# Fitting a nanobody to the ParE1 toxin

On this face of the Caulobacter toxin ParE1, charged glutamates and an arginine sit beside greasy methionines. A binder has to cover the nonpolar patches without stranding charged groups away from water. Here a script edited a nanobody, testing each variant against the best design so far, the template. All structures and binding changes were computed from modelled interfaces, and none was measured.

Target: MKPYRLSRRAKADLDDIWTYSEQRWGVEQAADYARELQATIEMIAEHPGMGQPDENLRAGYRRCASGSHVVFYRVGVRVEIIRVLHQSMNARAHLG

Starting nanobody: EVQLVESGGGLVQAGGSLRLSCVASGITGGLKYAAWYRQPPGNERDWVATIMGKGTYYADSVKGRFTVSRDNAKNTLYLQMNSLEPEDTATYYCWDHLRKIWGQGTLVTVSS

Numbering runs sequentially along each chain, not by an antibody scheme. Edited residues belong to the binder, and the residues they touch belong to the target.

## Trial 1: Thr50Tyr and His97Asn

Thr50, in CDR2, rested on target Met43. His97, in CDR3, touched Ala39, Glu42 and Met43, hydrogen bonding to Glu42 and the Ala39 backbone. Under Thr50Tyr and His97Asn, predicted binding was about the same, so the template stayed. Tyr50 added Met50 while Asn97 lost Glu42, and the two effects may have cancelled.

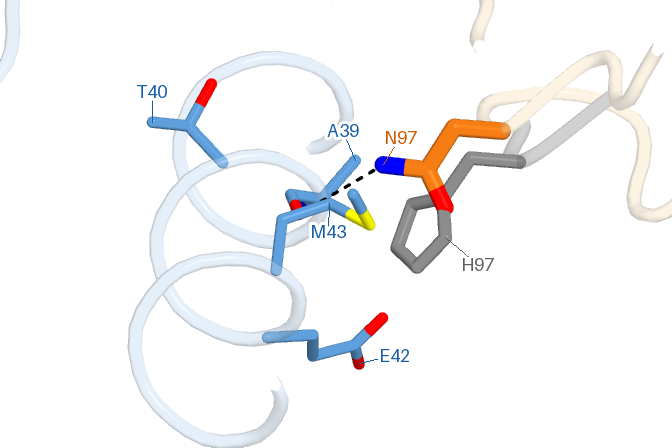
His97Asn near target Ala39, Glu42 and Met43, with the old side chain gray, the new one orange and target residues blue. Only one of the repeated predictions is pictured each time, with dashes for its possible hydrogen bonds; a bond that most other predictions lack is treated as absent in the text.

## Trial 2: Lys100Thr

Lys100, in CDR3, formed a salt bridge with target Glu42. The predicted effect of Lys100Thr on binding was detrimental, and it was dropped. The variant could not be placed reliably, so the cause is uncertain, though a short, neutral threonine cannot replace a charge pair.

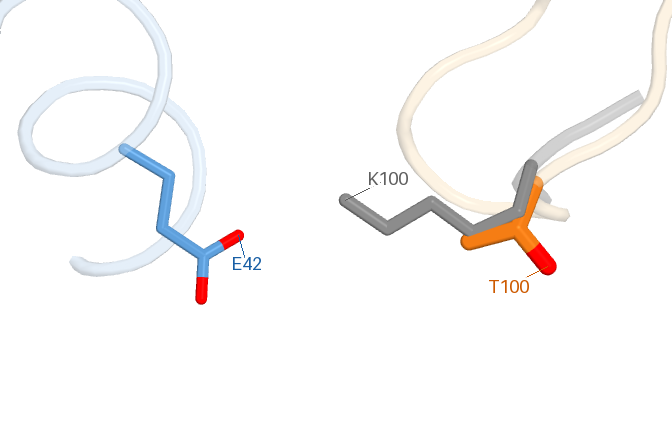
Lys100Thr beside target Glu42.

## Trial 3: Thr50Ile and Tyr57His

In CDR2, Thr50 touched target Met43, and Tyr57 lay against Met50 and Cys64. The double variant roughly kept its predicted affinity and was not adopted. Ile50 spread across Met43, His47 and Met50, perhaps compensating for the smaller His57 losing Cys64.

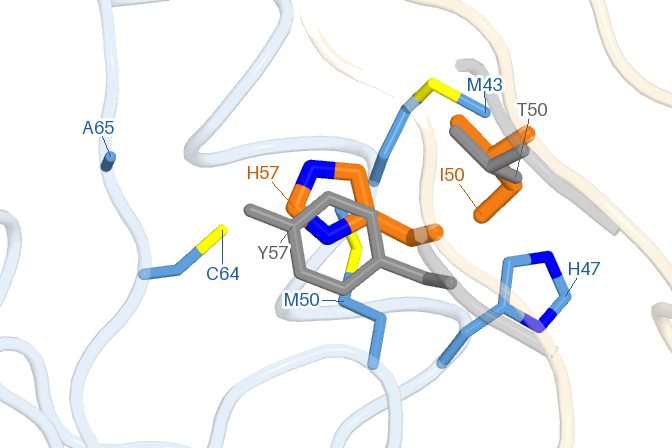
Thr50Ile and Tyr57His among target Met43, His47, Met50 and Cys64.

## Trial 4: Gly53Pro and Leu98Asp

Gly53, in CDR2, had no consistent contact, and Leu98, in CDR3, only grazed target Arg35 and Ala39. Introduced into the template, the pair produced a large gain in predicted binding and was carried forward.

Pro53 settled against Glu36 and Asp98 formed a salt bridge with Arg35, while the binder's Lys100 lost its bridge to Glu42. Proline may stiffen the loop, and aspartate suits a positive neighbor, but neither edit was tested alone.

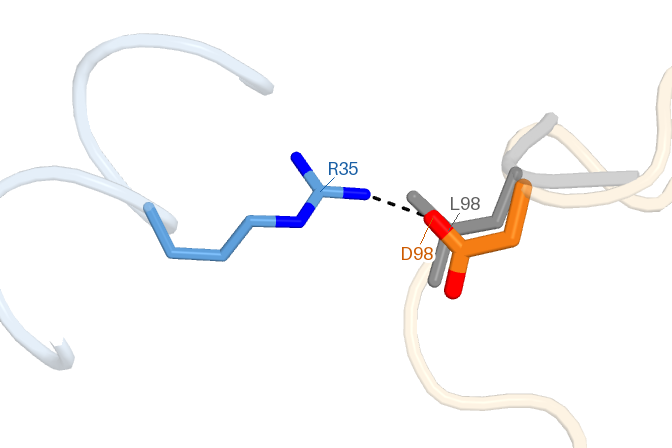
Leu98Asp beside target Arg35, with the old binder laid onto the new pose.

## Trial 5: Gly55Asn

Gly55, in CDR2, just brushed target Glu36. Introduced into this binder, Gly55Asn was a predicted improvement and joined the template. Asn55 hydrogen bonded to Glu36 through both backbone and side chain, and also to the Gly67 backbone. These bonds probably outweighed the one that binder Tyr33 lost to Glu36.

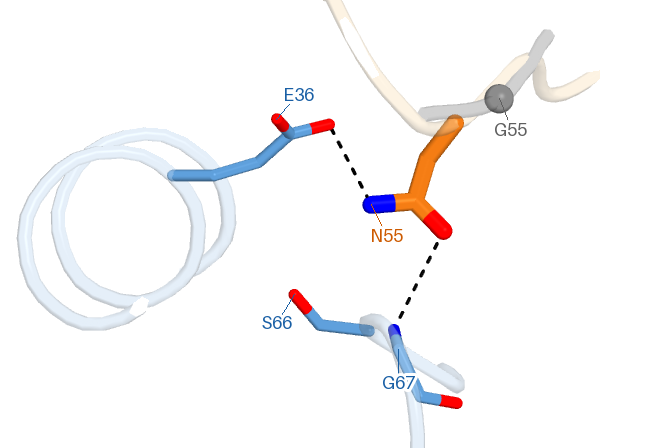
Gly55Asn near target Glu36, Ser66 and Gly67.

## Trial 6: Tyr33Thr

Tyr33, in CDR1, covered target Arg35, Glu36 and Ala39. Under Tyr33Thr, predicted binding was worse, and the template stood. Thr33 reached only Ala39, binder Asn55 lost its backbone bond to Glu36, and binder Lys32 came near the like-charged Arg35. Any of these may have contributed.

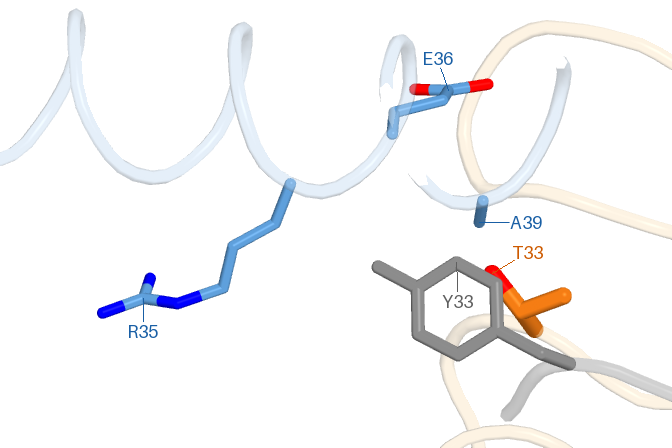
Tyr33Thr facing target Arg35, Glu36 and Ala39.

## Trial 7: Tyr33Thr and Lys54Ser

Tyr33 again started on target Arg35, Glu36 and Ala39. Lys54, in CDR2, leaned on Glu36 and bonded to it through its own backbone. The predicted effect of the two edits was favorable, and both were kept.

Ser54 retained the backbone bond and added a side-chain bond to Glu36, while binder Asn55 let go of that glutamate. Since Tyr33Thr alone was a setback, serine made the difference in this background, probably by putting a hydroxyl right beside the carboxylate. Whether it needed Thr33 was untested.

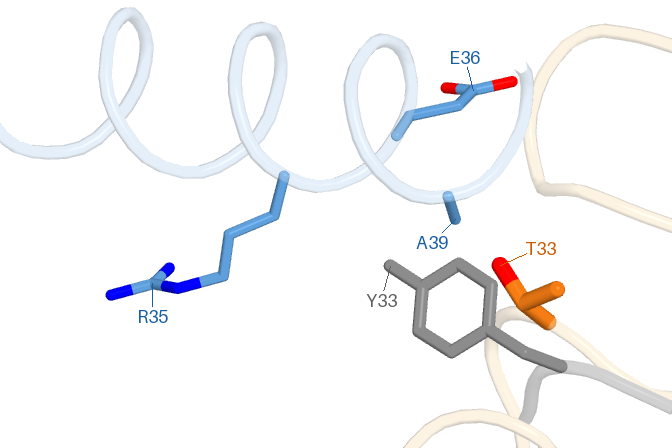
Tyr33Thr alongside target Arg35, Glu36 and Ala39.

## Trial 8: Thr33Met and Tyr57Met

Thr33 touched target Ala39. Tyr57 lay on Met50 and Cys64, and by now also hydrogen bonded to the Ala65 backbone. The double methionine variant lost much of its predicted affinity and was discarded. Met33 regained Arg35 and Glu36, but Met57 held only Met50. Losing the ring and hydroxyl is a plausible cause, though the edits were not separated.

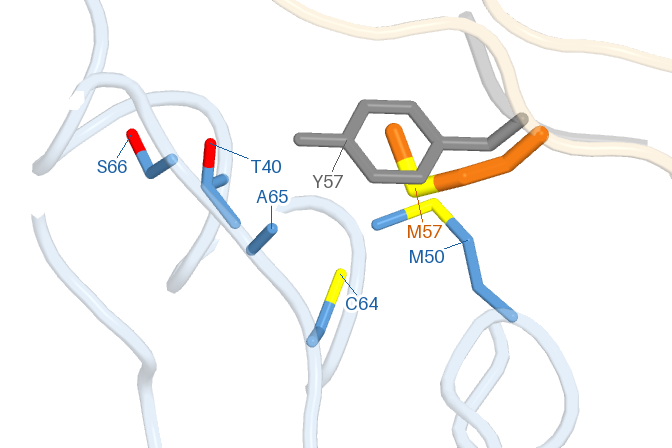
Tyr57Met near target Met50, Cys64 and Ala65.

## Trial 9: Met52Ile

Met52, in CDR2, stretched across target Glu36, Ala39, Thr40 and Met43. Introduced into the template, Met52Ile produced no net change in predicted binding and was left out. Ile52 touched only Glu36 and Ser66. Either methionine's reach was worth little, or new salt bridges, from binder Lys32 to target Asp32 and binder Lys100 to Glu42, offset its loss.

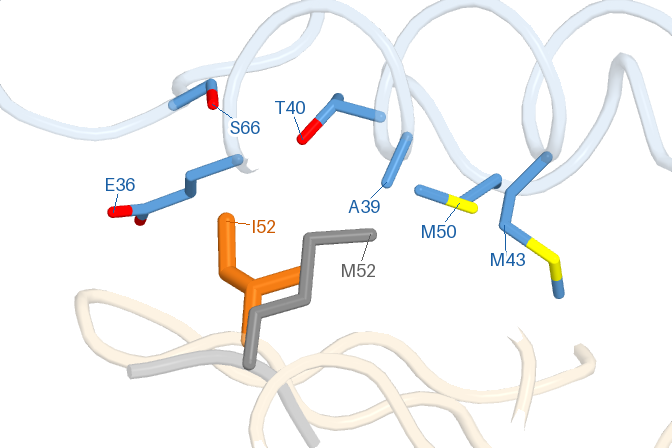
Met52Ile among target Glu36, Ala39, Thr40, Met43 and Ser66.

## Trial 10: Ser54Thr and His97Pro

Ser54 held target Glu36 through backbone and side chain, while His97 touched Ala39 and Met43 and hydrogen bonded to Glu42. Introduced into this binder, the pair was a major predicted setback and was rejected. Thr54 preserved both bonds and added one to the Gly67 backbone, whereas Pro97 made no lasting contact. Suspicion falls on proline, which cannot donate a hydrogen bond and may distort CDR3.

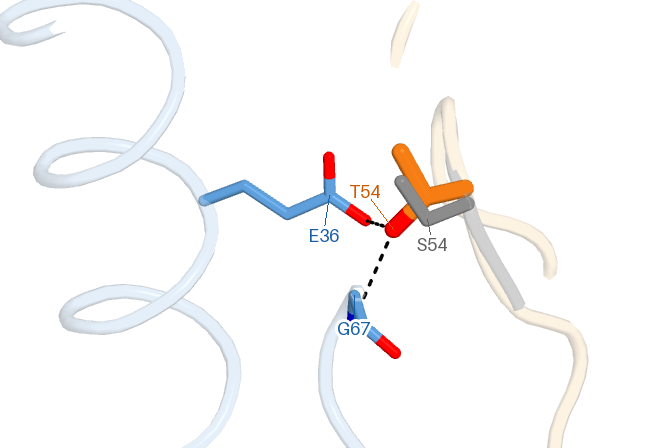
Ser54Thr beside target Glu36 and Gly67.

## Trial 11: Tyr57Gln

Tyr57 rested on target Met50 and Cys64 and bonded to the Ala65 backbone. Under Tyr57Gln, predicted binding was far worse, so tyrosine stayed. Gln57 still touched Met50 and Cys64 but lost the hydrogen bond. A flexible, polar side chain probably covers these sulfur-containing residues less well than a flat ring.

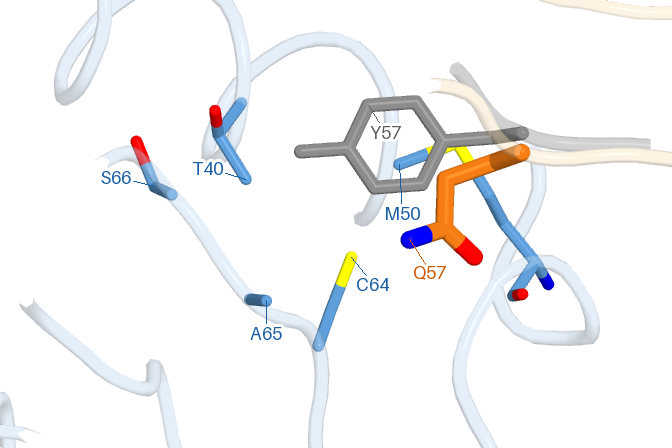
Tyr57Gln near target Met50, Cys64 and Ala65.

## Trial 12: Ser54Asn

Ser54 bonded to target Glu36 through backbone and side chain. The predicted effect of Ser54Asn was detrimental, and serine remained. Asn54 kept both bonds and binder Asn55 even gained contacts, so the contacts do not explain the loss.

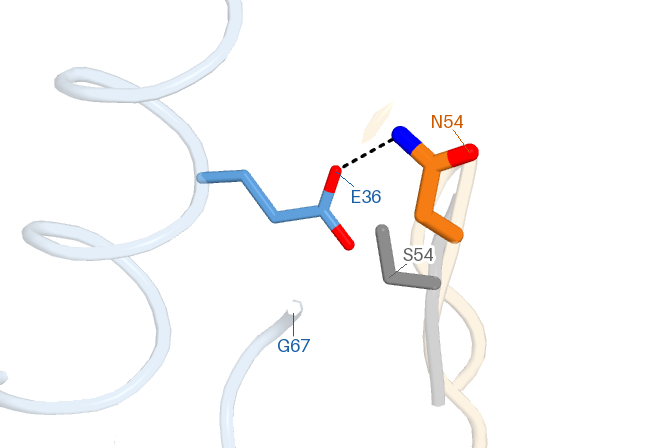
Ser54Asn beside target Glu36 and Gly67.

## Trial 13: Met52Thr

Met52 still spanned target Glu36, Ala39, Thr40 and Met43. The Met52Thr variant gained predicted affinity and became the template. Thr52 touched only Glu36 but hydrogen bonded to it, and binder Lys100 paired with Glu42 again. Isoleucine had also restored that pair without a net gain, which points to threonine's hydroxyl as the useful feature.

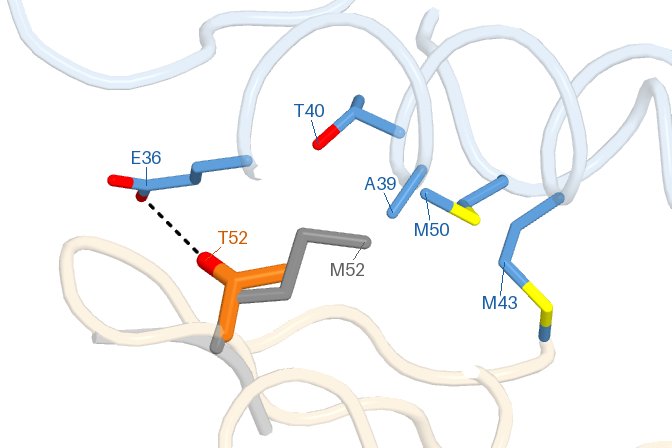
Met52Thr near target Glu36, Ala39, Thr40 and Met43.

## Trial 14: Lys100Arg

Lys100 was paired with target Glu42. Introduced into the template, Lys100Arg produced no net change in predicted binding, and lysine stayed. Arg100 made the same salt bridge, suggesting that either long, positive side chain will serve.

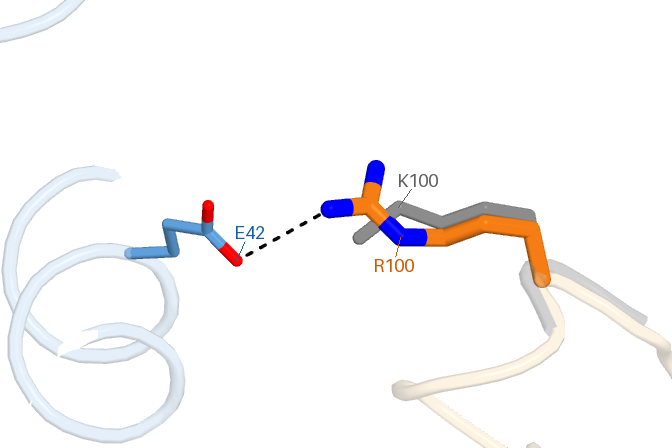
Lys100Arg beside target Glu42.

## Trial 15: Thr33Tyr and Tyr57Asn

Thr33 touched target Ala39, while Tyr57 engaged Met50, Cys64 and the Ala65 backbone. Introduced into this binder, the edits were a large predicted setback and were dropped. Tyr33 covered Arg35, Glu36, Ala39 and Met43, but Asn57 reached only Met50, and binder Lys100 lost its salt bridge. The result echoes Tyr57Gln, although Tyr33 may share the blame.

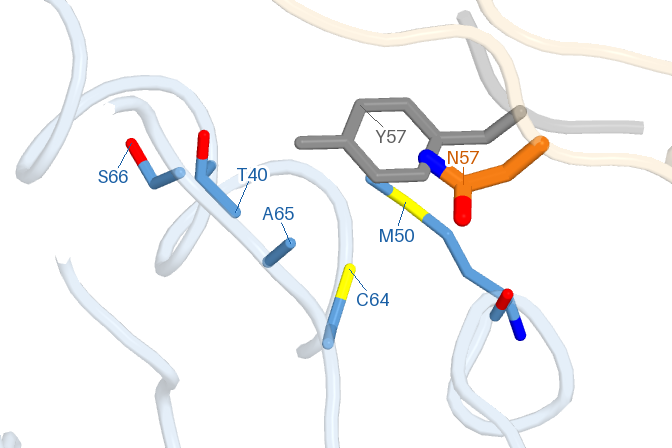
Tyr57Asn near target Met50, Cys64 and Ala65.

## Trial 16: Thr52Tyr

Thr52 sat against target Glu36 and hydrogen bonded to it. Under Thr52Tyr, predicted binding was far worse, and the template was unchanged. The model found no dependable arrangement for the variant. The rigid ring may be too bulky for a space that accepted a flexible methionine.

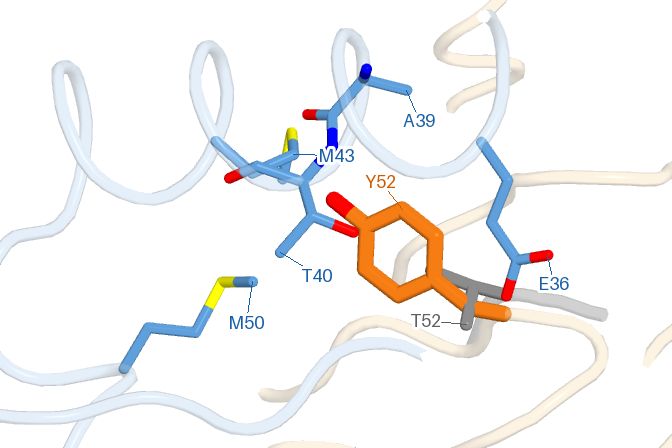
Thr52Tyr near target Glu36, Thr40 and Met43, with the variant laid onto the earlier design's pose.

## Trial 17: Thr52Arg and Ser54Arg

Thr52 and Ser54 both hydrogen bonded to target Glu36. The predicted effect of the two arginines was strongly detrimental, and neither was kept. Their placement was too uncertain to read contacts from. Although their charge complements glutamate, such long side chains may have crowded the loop.

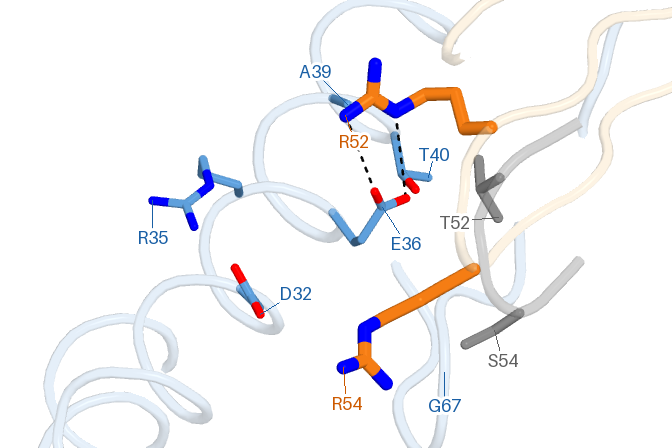
Thr52Arg and Ser54Arg near target Asp32, Arg35, Glu36 and Thr40.

## The best design

The best design came from trial 13 and carried Tyr33Thr, Met52Thr, Gly53Pro, Lys54Ser, Gly55Asn and Leu98Asp. Its interface was modelled with confidence, and its predicted binding was far better than the starting nanobody's.

Final sequence: EVQLVESGGGLVQAGGSLRLSCVASGITGGLKTAAWYRQPPGNERDWVATITPSNTYYADSVKGRFTVSRDNAKNTLYLQMNSLEPEDTATYYCWDHDRKIWGQGTLVTVSS

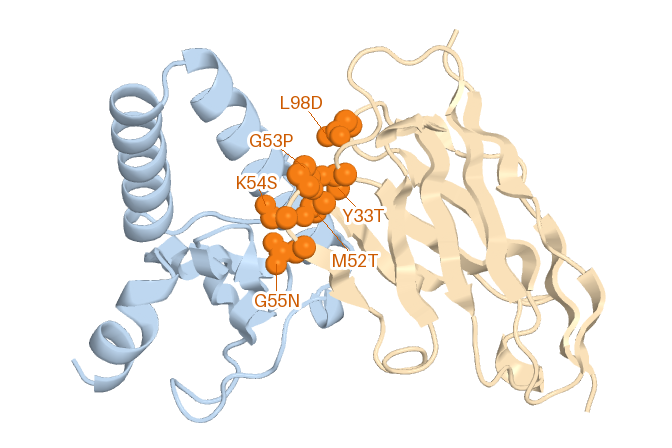
The final complex, with the target pale blue, the binder pale orange and the changed side chains as orange spheres.

## What ParE1 wants from a binder

The predictions favor a compact CDR2 around target Glu36, with small hydroxyl side chains at binder positions 52 and 54 and Asn55 reaching the Gly67 backbone. They also favor Pro53 with Asp98, though the latter's bridge to Arg35 was absent from the final model.

At binder position 57 they favor tyrosine, covering target Met50 and Cys64 and bonding to Ala65. Histidine, another ring, was tolerated alongside Ile50. Target Glu42 is best served by a hydrogen bond donor such as His97 and by lysine or arginine at 100. The binder's framework residues Tyr37 and Trp47 held target His47, but were never varied.

The predictions argue against tyrosine at 52, asparagine at 54, paired arginines at those positions, nonaromatic residues at 57, threonine at 100 and probably proline at 97. Threonine at 33 was favored only together with Ser54.